# Tuning a minibinder against a bacterial DUF3310 protein

The starting design is a 71-residue helical minibinder, and its target is a bacterial DUF3310 domain-containing protein. All structures and binding effects here are model predictions, so experiments might show something different.

Target sequence: MVNNPPHYKDASGIECIEVTKHMQFCGGNCFKYLYRAGQKGDAVEDLKKAAWYAERAWIMSEVLNKEAMDGVRLVAKHRTGNIAQAMNFLAEDFWGMVEMRIKSEITRLENE

Starting binder: MSLSERLKALFKKADKKGAPLEDVAEEIASNRELAAAFKELFRRVRKSKDGSRPRSSEEVYEELRRRILSE

Modelled complex:
Amino acid sequence: MVNNPPHYKDASGIECIEVTKHMQFCGGNCFKYLYRAGQKGDAVEDLKKAAWYAERAWIMSEVLNKEAMDGVRLVAKHRTGNIAQAMNFLAEDFWGMVEMRIKSEITRLENE
Amino acid sequence: MSLSERLKALFKKADKKGAPLEDVAEEIASNRELAAAFKELFRRVRKSKDGSRPRSSEEVYEELRRRILSE
Repeated sequence: MVNNPPHYKDASGIECIEVTKHMQFCGGNCFKYLYRAGQKGDAVEDLKKAAWYAERAWIMSEVLNKEAMDGVRLVAKHRTGNIAQAMNFLAEDFWGMVEMRIKSEITRLENE
Repeated sequence: MSLSERLKALFKKADKKGAPLEDVAEEIASNRELAAAFKELFRRVRKSKDGSRPRSSEEVYEELRRRILSE
């Protein structure tokens, strides 16, 4: 029967595309996999992709505009732990800390 | 207290307590101004020493931590 469509919306009520449409390529993909991690599919695999895109966004010197920053922070308010921290650093286009928080979450999950 | 002084205080408090990075990161991540200030410091150190490839985020973080704690 019905699969829920929450992979389009999380607890924030904001669809991932409503945030990523304001972002550059690598940062947008980083956020997509952060948004999705733990919601659908394999969280560790999603986080590995997110970390790779965070490193690429850093190399490319990607930045967020106000619309993207605001959207990311609204989503982050409904997250906890390393994911929320990663999203709050992402809102500042602080890609280095985004990557580090994601890697910490991968480690946490692998040690469960 | 200036943003620089706040960052220093956070790192020193965490170091004294043996607190994990997560506690410092939570405080910085939750404060937009602190995050922006720390990002600027992070950017200043992220070049590799030999210039052939950029430093990893972990290398930059540890260098910043060392500089802050040495003050």

The binder's helix 2 lies against target Q85, F89 and R101. Helix 3 crosses target E92 and the loop residues D93 and F94, reaching as far as W58. Helix 4 meets the target helix running from G96 to K103. Each trial mutates the baseline, meaning the best design so far, and is compared with it.

## The surface around target F89 and F94

Trial 1 changes R to Y at position 32 and F to H at position 42. Binder R32 touches target M69 and forms a salt bridge with E92, while binder F42 packs on target F94 and G96. Computationally, the variant binds far less favorably than the baseline. No reliable pose emerges. Losing a charge pair or putting polar histidine on a nonpolar patch could each be responsible.

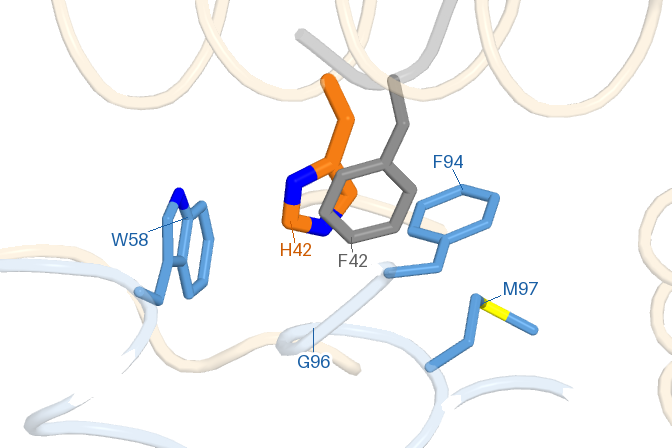
F to H at binder position 42, with the old side chain gray, the new one orange, and target W58, F94, G96 and M97 blue. Only one of the repeated predictions is pictured each time, with dashes for its possible hydrogen bonds; the text goes by what most predictions agree on, which may be fewer bonds.

Trial 2 changes A to Y at position 25 and F to A at position 38. Binder A25 rests on target F89 and R101, and binder F38 on target F94 and M97. With these mutations, the modelled complex seems much more loosely bound. Its arrangement is uncertain, but tyrosine may crowd one site while alanine leaves a hollow at the other.

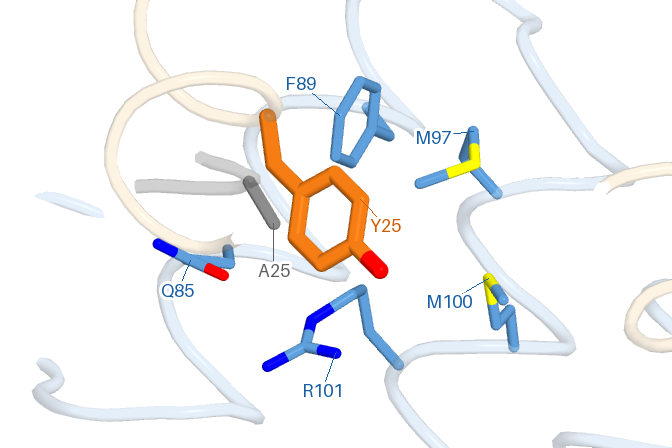
A to Y at binder position 25, with target Q85, F89, M97, M100 and R101.

Trial 3 changes A to F at position 35, where the alanine only grazes target F89, E92 and F94. This variant is predicted to be far less able to bind. The new ring packs on all those residues, and contacts form elsewhere with target E99 and M100. However, binder I28 leaves target F89, and binder R32 loses its salt bridge. The rigid ring may be too large to fit without displacing its neighbors.

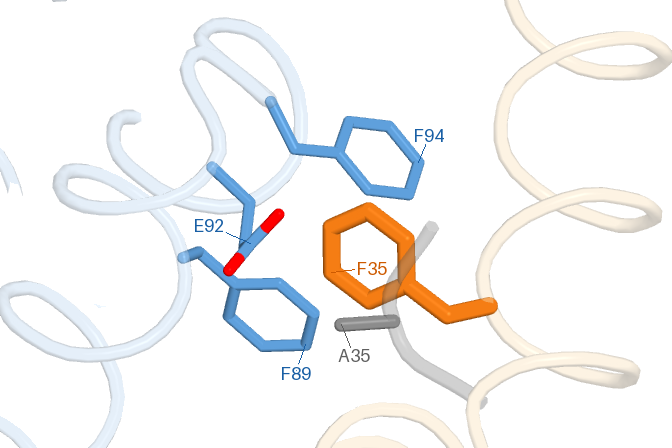
A to F at binder position 35, with target F89, E92 and F94.

## Helix 2 and the other contact helices

Trial 4 changes E to S at position 22 and Y to V at position 61. Binder E22 has a backbone hydrogen bond with target Q85, and binder Y61 packs on target M97 and M100. Relative to the baseline, the pair makes a poorer predicted binder. Serine keeps the hydrogen bond, but valine reaches only M100, and the binder's R32 salt bridge disappears. Reduced coverage of the methionines is one plausible cost.

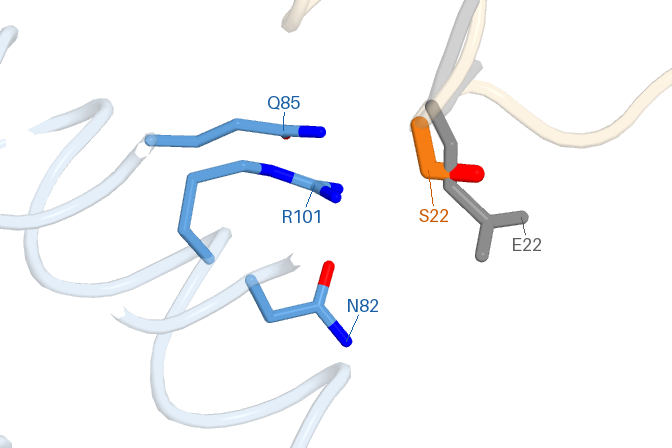
E to S at binder position 22, with target N82, Q85 and R101.

Trial 5 changes E to K at position 26 and A to M at position 29. Binder E26 hydrogen-bonds to target Q85, and binder A29 sits against target Q85 and F89. This binder falls far short of the baseline in computed binding. The model cannot place it confidently. Methionine may overfill a close-fitting site, though the charge reversal could also matter.

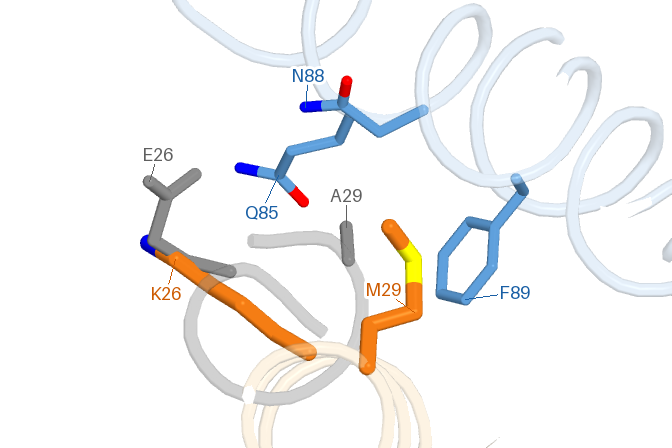
E to K at binder position 26 and A to M at position 29, with target Q85, N88 and F89.

Trial 6 changes A to S at position 29, again beside target Q85 and F89, and S to V at position 57. Binder S57 packs on target G96 and M100 and hydrogen-bonds to E99. The variant is expected to bind more weakly than the baseline. Binder S29 keeps its packing and adds a backbone hydrogen bond with target N88, but V57 retains only target G96. The binder's E22 hydrogen bond and R32 salt bridge also go. Valine's lack of a hydroxyl for target E99 may contribute.

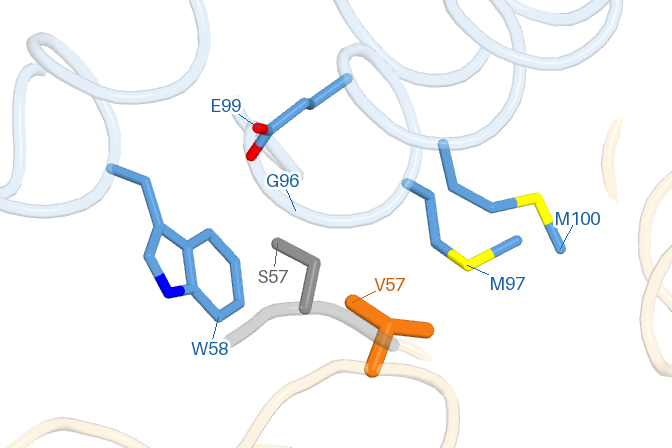
S to V at binder position 57, with target W58, G96, M97, E99 and M100.

Trial 7 changes R to P at position 32 and F to L at position 42, replacing the binder's partners for target E92 and F94. Computationally, the variant binds less favorably than the baseline. Neither new residue holds a steady contact, and the pose shifts, moving helix 2 toward target M97 and M100. Proline may disturb the start of helix 3, and leucine may not replace the ring's broad surface.

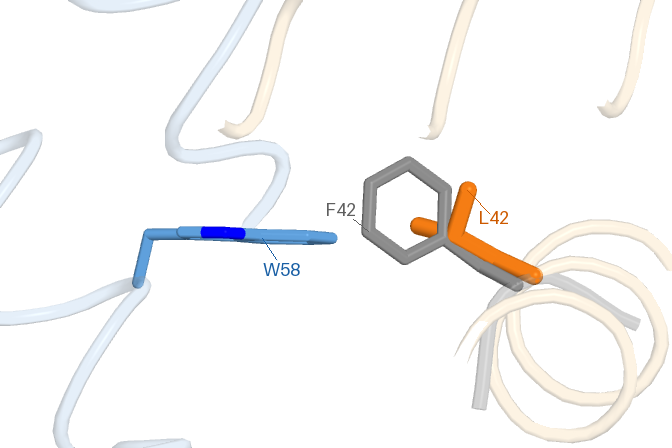
F to L at binder position 42, with target W58 and the old binder overlaid on the variant's pose.

## Along helix 3

Trial 8 changes A to R at position 36, where the alanine scarcely reaches target E92. With this mutation, the modelled complex seems more tightly bound. Arginine packs against E92 and forms a salt bridge with it, so length and positive charge probably both help. R36 is carried forward into the new baseline, whose contacts differ a little from the starting design's.

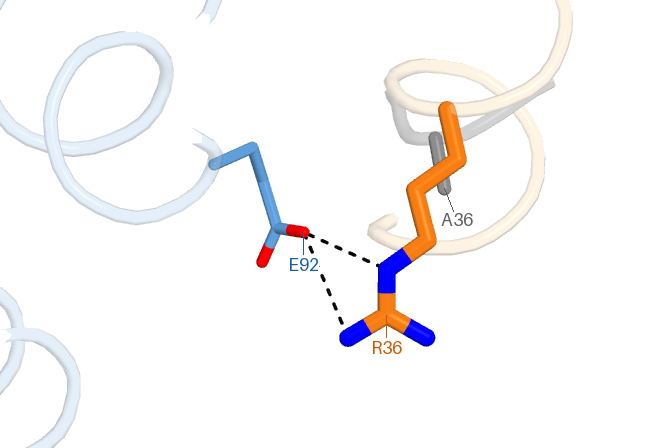
A to R at binder position 36, with target E92.

Trial 9 changes R to S at position 46, where the arginine leans on target W58. The variant is predicted to be about as able to bind as the baseline. Serine still touches W58, suggesting that this contact needs neither a long side chain nor a charge. The baseline keeps R46.

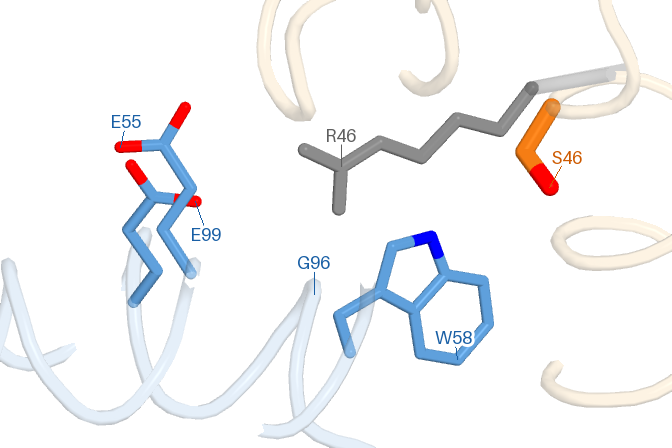
R to S at binder position 46, with target E55, W58, G96 and E99.

## From target Q85 to M100

Trial 10 changes A to P at position 25 and E to N at position 26. In this baseline, binder A25 packs on target R101, and binder E26 just brushes target Q85. Relative to the baseline, the pair makes a poorer predicted binder. Proline adds contact with target M97 and asparagine packs on Q85, while binder S57 loses target M100. The contacts give no clear explanation, though proline could strain helix 2.

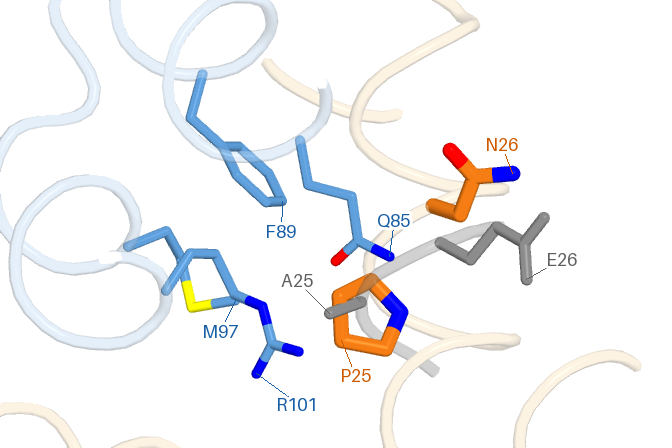
A to P at binder position 25 and E to N at position 26, with target Q85, F89, M97 and R101.

Trial 11 again changes E to N at position 26, near target Q85, along with S to T at position 57, the hydrogen-bond partner of target E99. This binder underperforms the baseline in computed binding. Asparagine packs on Q85 and threonine keeps target G96 and M100, but the E99 bond is lost, as is binder R36's packing on target E92. Threonine has a hydroxyl, yet its branched shape may orient that group poorly.

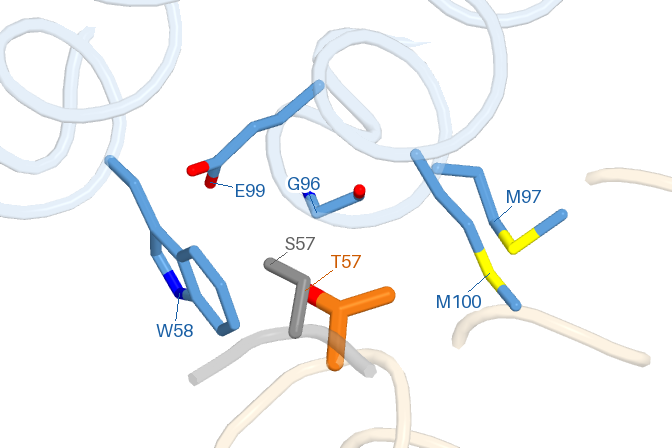
S to T at binder position 57, with target W58, G96, M97, E99 and M100.

Trial 12 changes K to F at position 39 and Y to K at position 61. Binder K39 hydrogen-bonds to the backbone of target E92, forms a salt bridge with D93 and packs on F94. Binder Y61 lies on target M100. The variant is expected to bind far more weakly, and no dependable pose is found. Phenylalanine cannot reproduce lysine's polar bonds, and the new lysine brings charge to a methionine surface, so either could be costly.

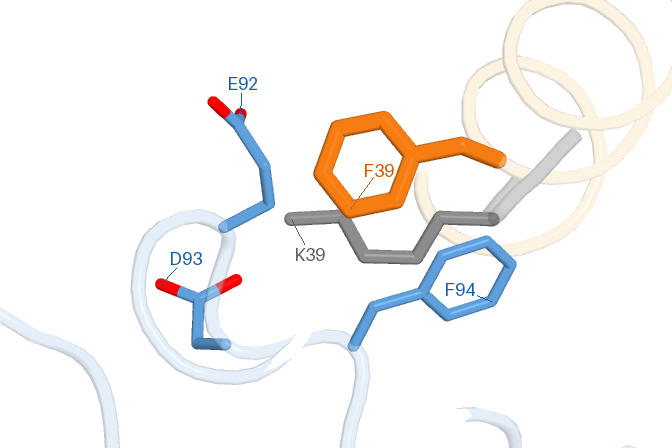
K to F at binder position 39, with target E92, D93 and F94.

Trial 13 changes only S to E at position 57, where serine touches target G96, E99 and M100. Computationally, this binder binds far less favorably than the baseline. Glutamate keeps the packing but loses the hydrogen bond, and it probably repels target E99. Farther away, binder Y61 leaves target M100, binder R36 stops packing on target E92, and binder A25 trades target R101 for F89. Every replacement tried at position 57 loses the E99 bond, which suggests that serine's small hydroxyl side chain suits this site.

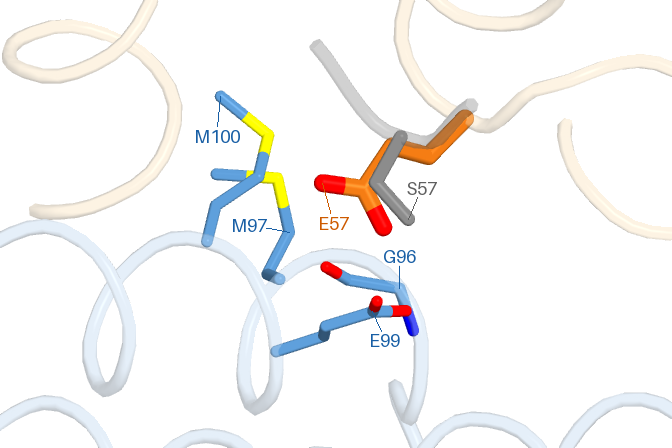
S to E at binder position 57, with target G96, M97, E99 and M100.

Trial 14 changes F to N at position 42 and Y to W at position 61. Binder F42 here spans target W58, F94 and G96, while binder Y61 covers target M100. With both mutations, the modelled complex seems much more loosely bound. Asparagine makes no lasting contact, tryptophan lands on target F94 and M97, and the pose shifts. The binder may have lost an aromatic anchor at position 42, although the larger ring at 61 could also drive the movement.

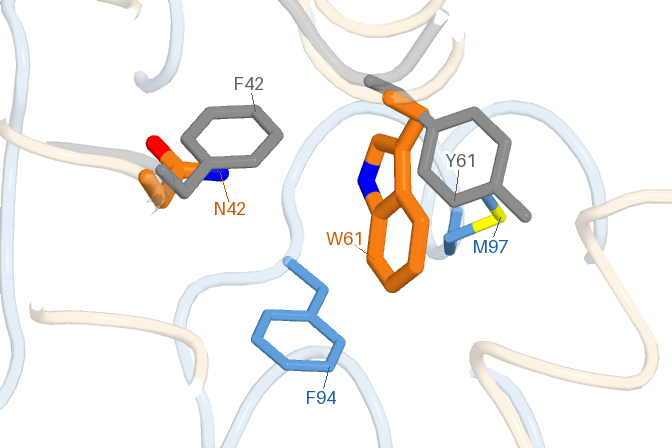
F to N at binder position 42 and Y to W at position 61, with target F94 and M97 and the old binder overlaid on the variant's pose.

## Around target E92 and R101

Trial 15 changes E to L at position 26 and R to Q at position 32. Binder E26 skims target Q85. Binder R32 forms a salt bridge with target E92 while lying against the like-charged R73. The variant is predicted to be less able to bind. Leucine packs on Q85, and glutamine keeps only R73. Any relief from repulsion apparently fails to offset the lost E92 contact or a possible cost of the leucine.

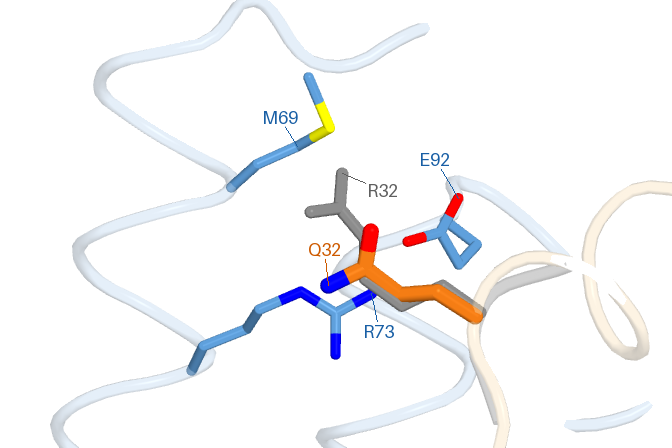
R to Q at binder position 32, with target M69, R73 and E92.

Trial 16 changes E to D at position 22 and E to A at position 26. Both glutamates make only marginal contact with target Q85, and E22 also grazes target R101. Relative to the baseline, the pair makes a better predicted binder. Aspartate forms a salt bridge with R101, alanine stays marginal, and binder L21 gains packing on target M100. The shorter acid may position its charge better, though alanine could also help by stabilizing the helix. D22 and A26 join R36 in the baseline.

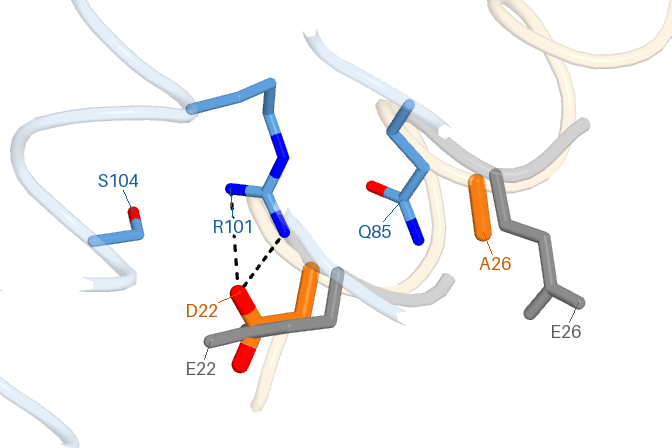
E to D at binder position 22 and E to A at position 26, with target Q85, R101 and S104.

Trial 17 changes F to R at position 38 and K to Y at position 39. Binder F38 packs on target F94 and M97, and binder K39 engages target E92, D93 and F94. This binder falls well below the baseline in computed binding, and its placement is uncertain. The mutations put charge on a nonpolar patch and remove it beside target D93, probably mismatching both surfaces.

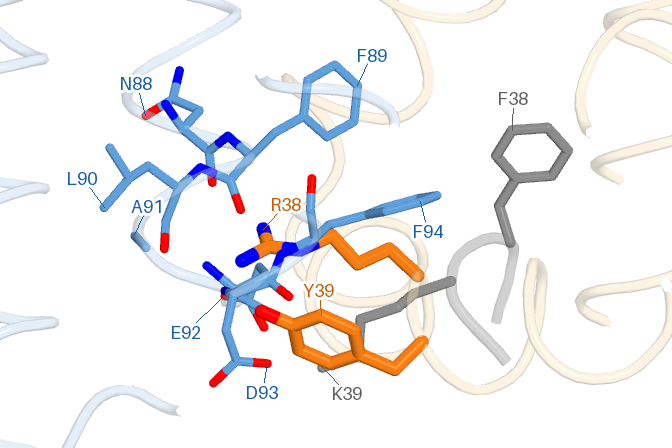
F to R at binder position 38 and K to Y at position 39, with target N88 through F94 and the variant overlaid on the earlier pose.

Trial 18 changes D to E at position 22 and E to T at position 58. Binder D22 forms a salt bridge with target R101, and binder E58 forms one with target K103. The variant is expected to bind more weakly than the baseline. Both bridges vanish, leaving glutamate barely in reach of target Q85 and R101, and threonine brushing target M100. This fits a preference for aspartate at 22, but the two losses cannot be weighed separately.

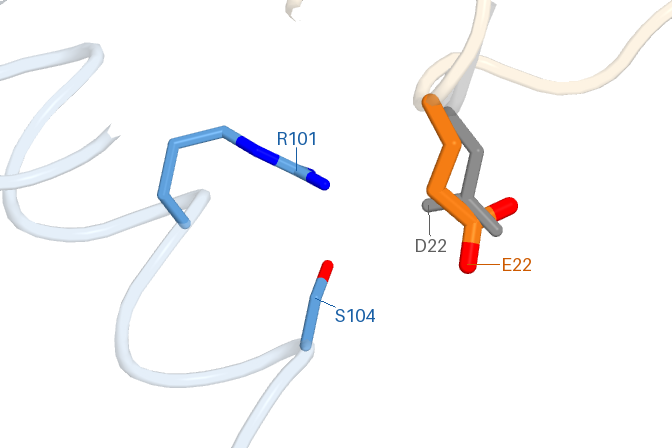
D to E at binder position 22, with target R101 and S104.

Trial 19 changes L to I at position 10 and A to I at position 35. Binder L10, in helix 1, has no consistent target contact, and binder A35 lightly touches target F89, E92 and F94. Computationally, the variant binds more favorably than the baseline. Binder I10 makes no steady contact either, while I35 packs on target N88, F89, E92 and F94. Isoleucine plausibly fills space that alanine leaves open and phenylalanine overfills, although an indirect effect of position 10 remains possible. Both mutations are kept.

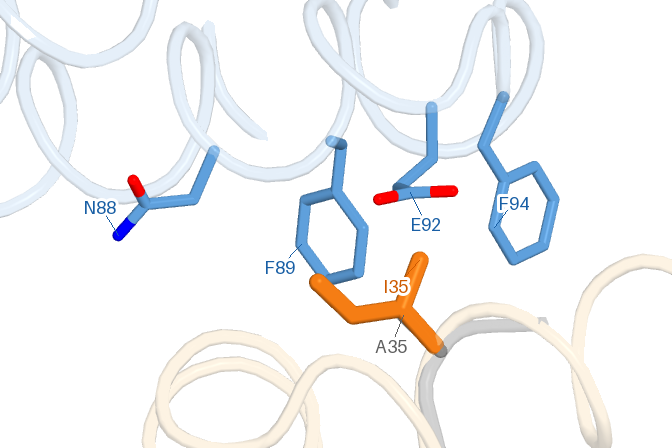
A to I at binder position 35, with target N88, F89, E92 and F94.

## The whole interface

The best design is the one from trial 19, carrying I10, D22, A26, I35 and R36. It has a confidently modelled interface and is predicted to bind far better than the starting design.

Final binder: MSLSERLKAIFKKADKKGAPLDDVAAEIASNRELIRAFKELFRRVRKSKDGSRPRSSEEVYEELRRRILSE

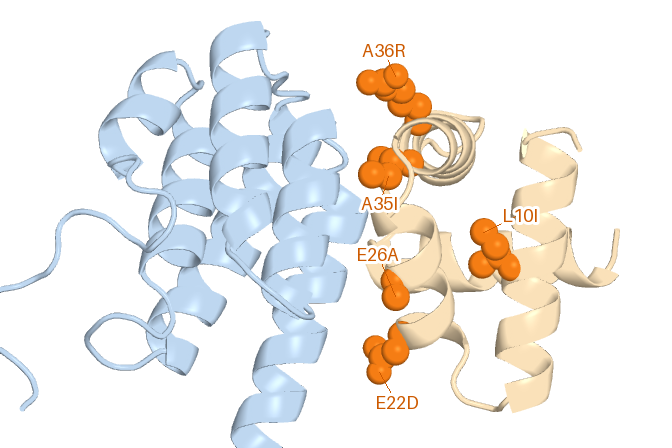
The final complex, with the target pale blue, the binder pale orange, and side chains that differ from the start shown as orange spheres.

The predictions favor a nonpolar center, with binder I28 and I35 on target F89, F38 and F42 around target F94, and L21 and Y61 on target M100. Position 35 appears to want a medium-sized aliphatic side chain, and alanine remains the best choice tried at 25 and 29. Most of these preferences come from paired mutations, so they are tentative.

Around that center, the predictions favor complementary polar groups: binder R36 for target E92, K39 for target D93, D22 for target R101, E58 for target K103, and the small hydroxyl of S57 for target E99. Binder R46 tolerates serine. Binder R32 stays, though it no longer bridges to target E92 in the final model.

The clearest things to avoid are phenylalanine at binder position 35 and glutamate at 57, each predicted to be very costly on its own. Variants that introduce helix prolines or replace binder F38, K39, F42 or Y61 also fare worse. Additional contacts seem to help only when the rest of the interface can stay in place.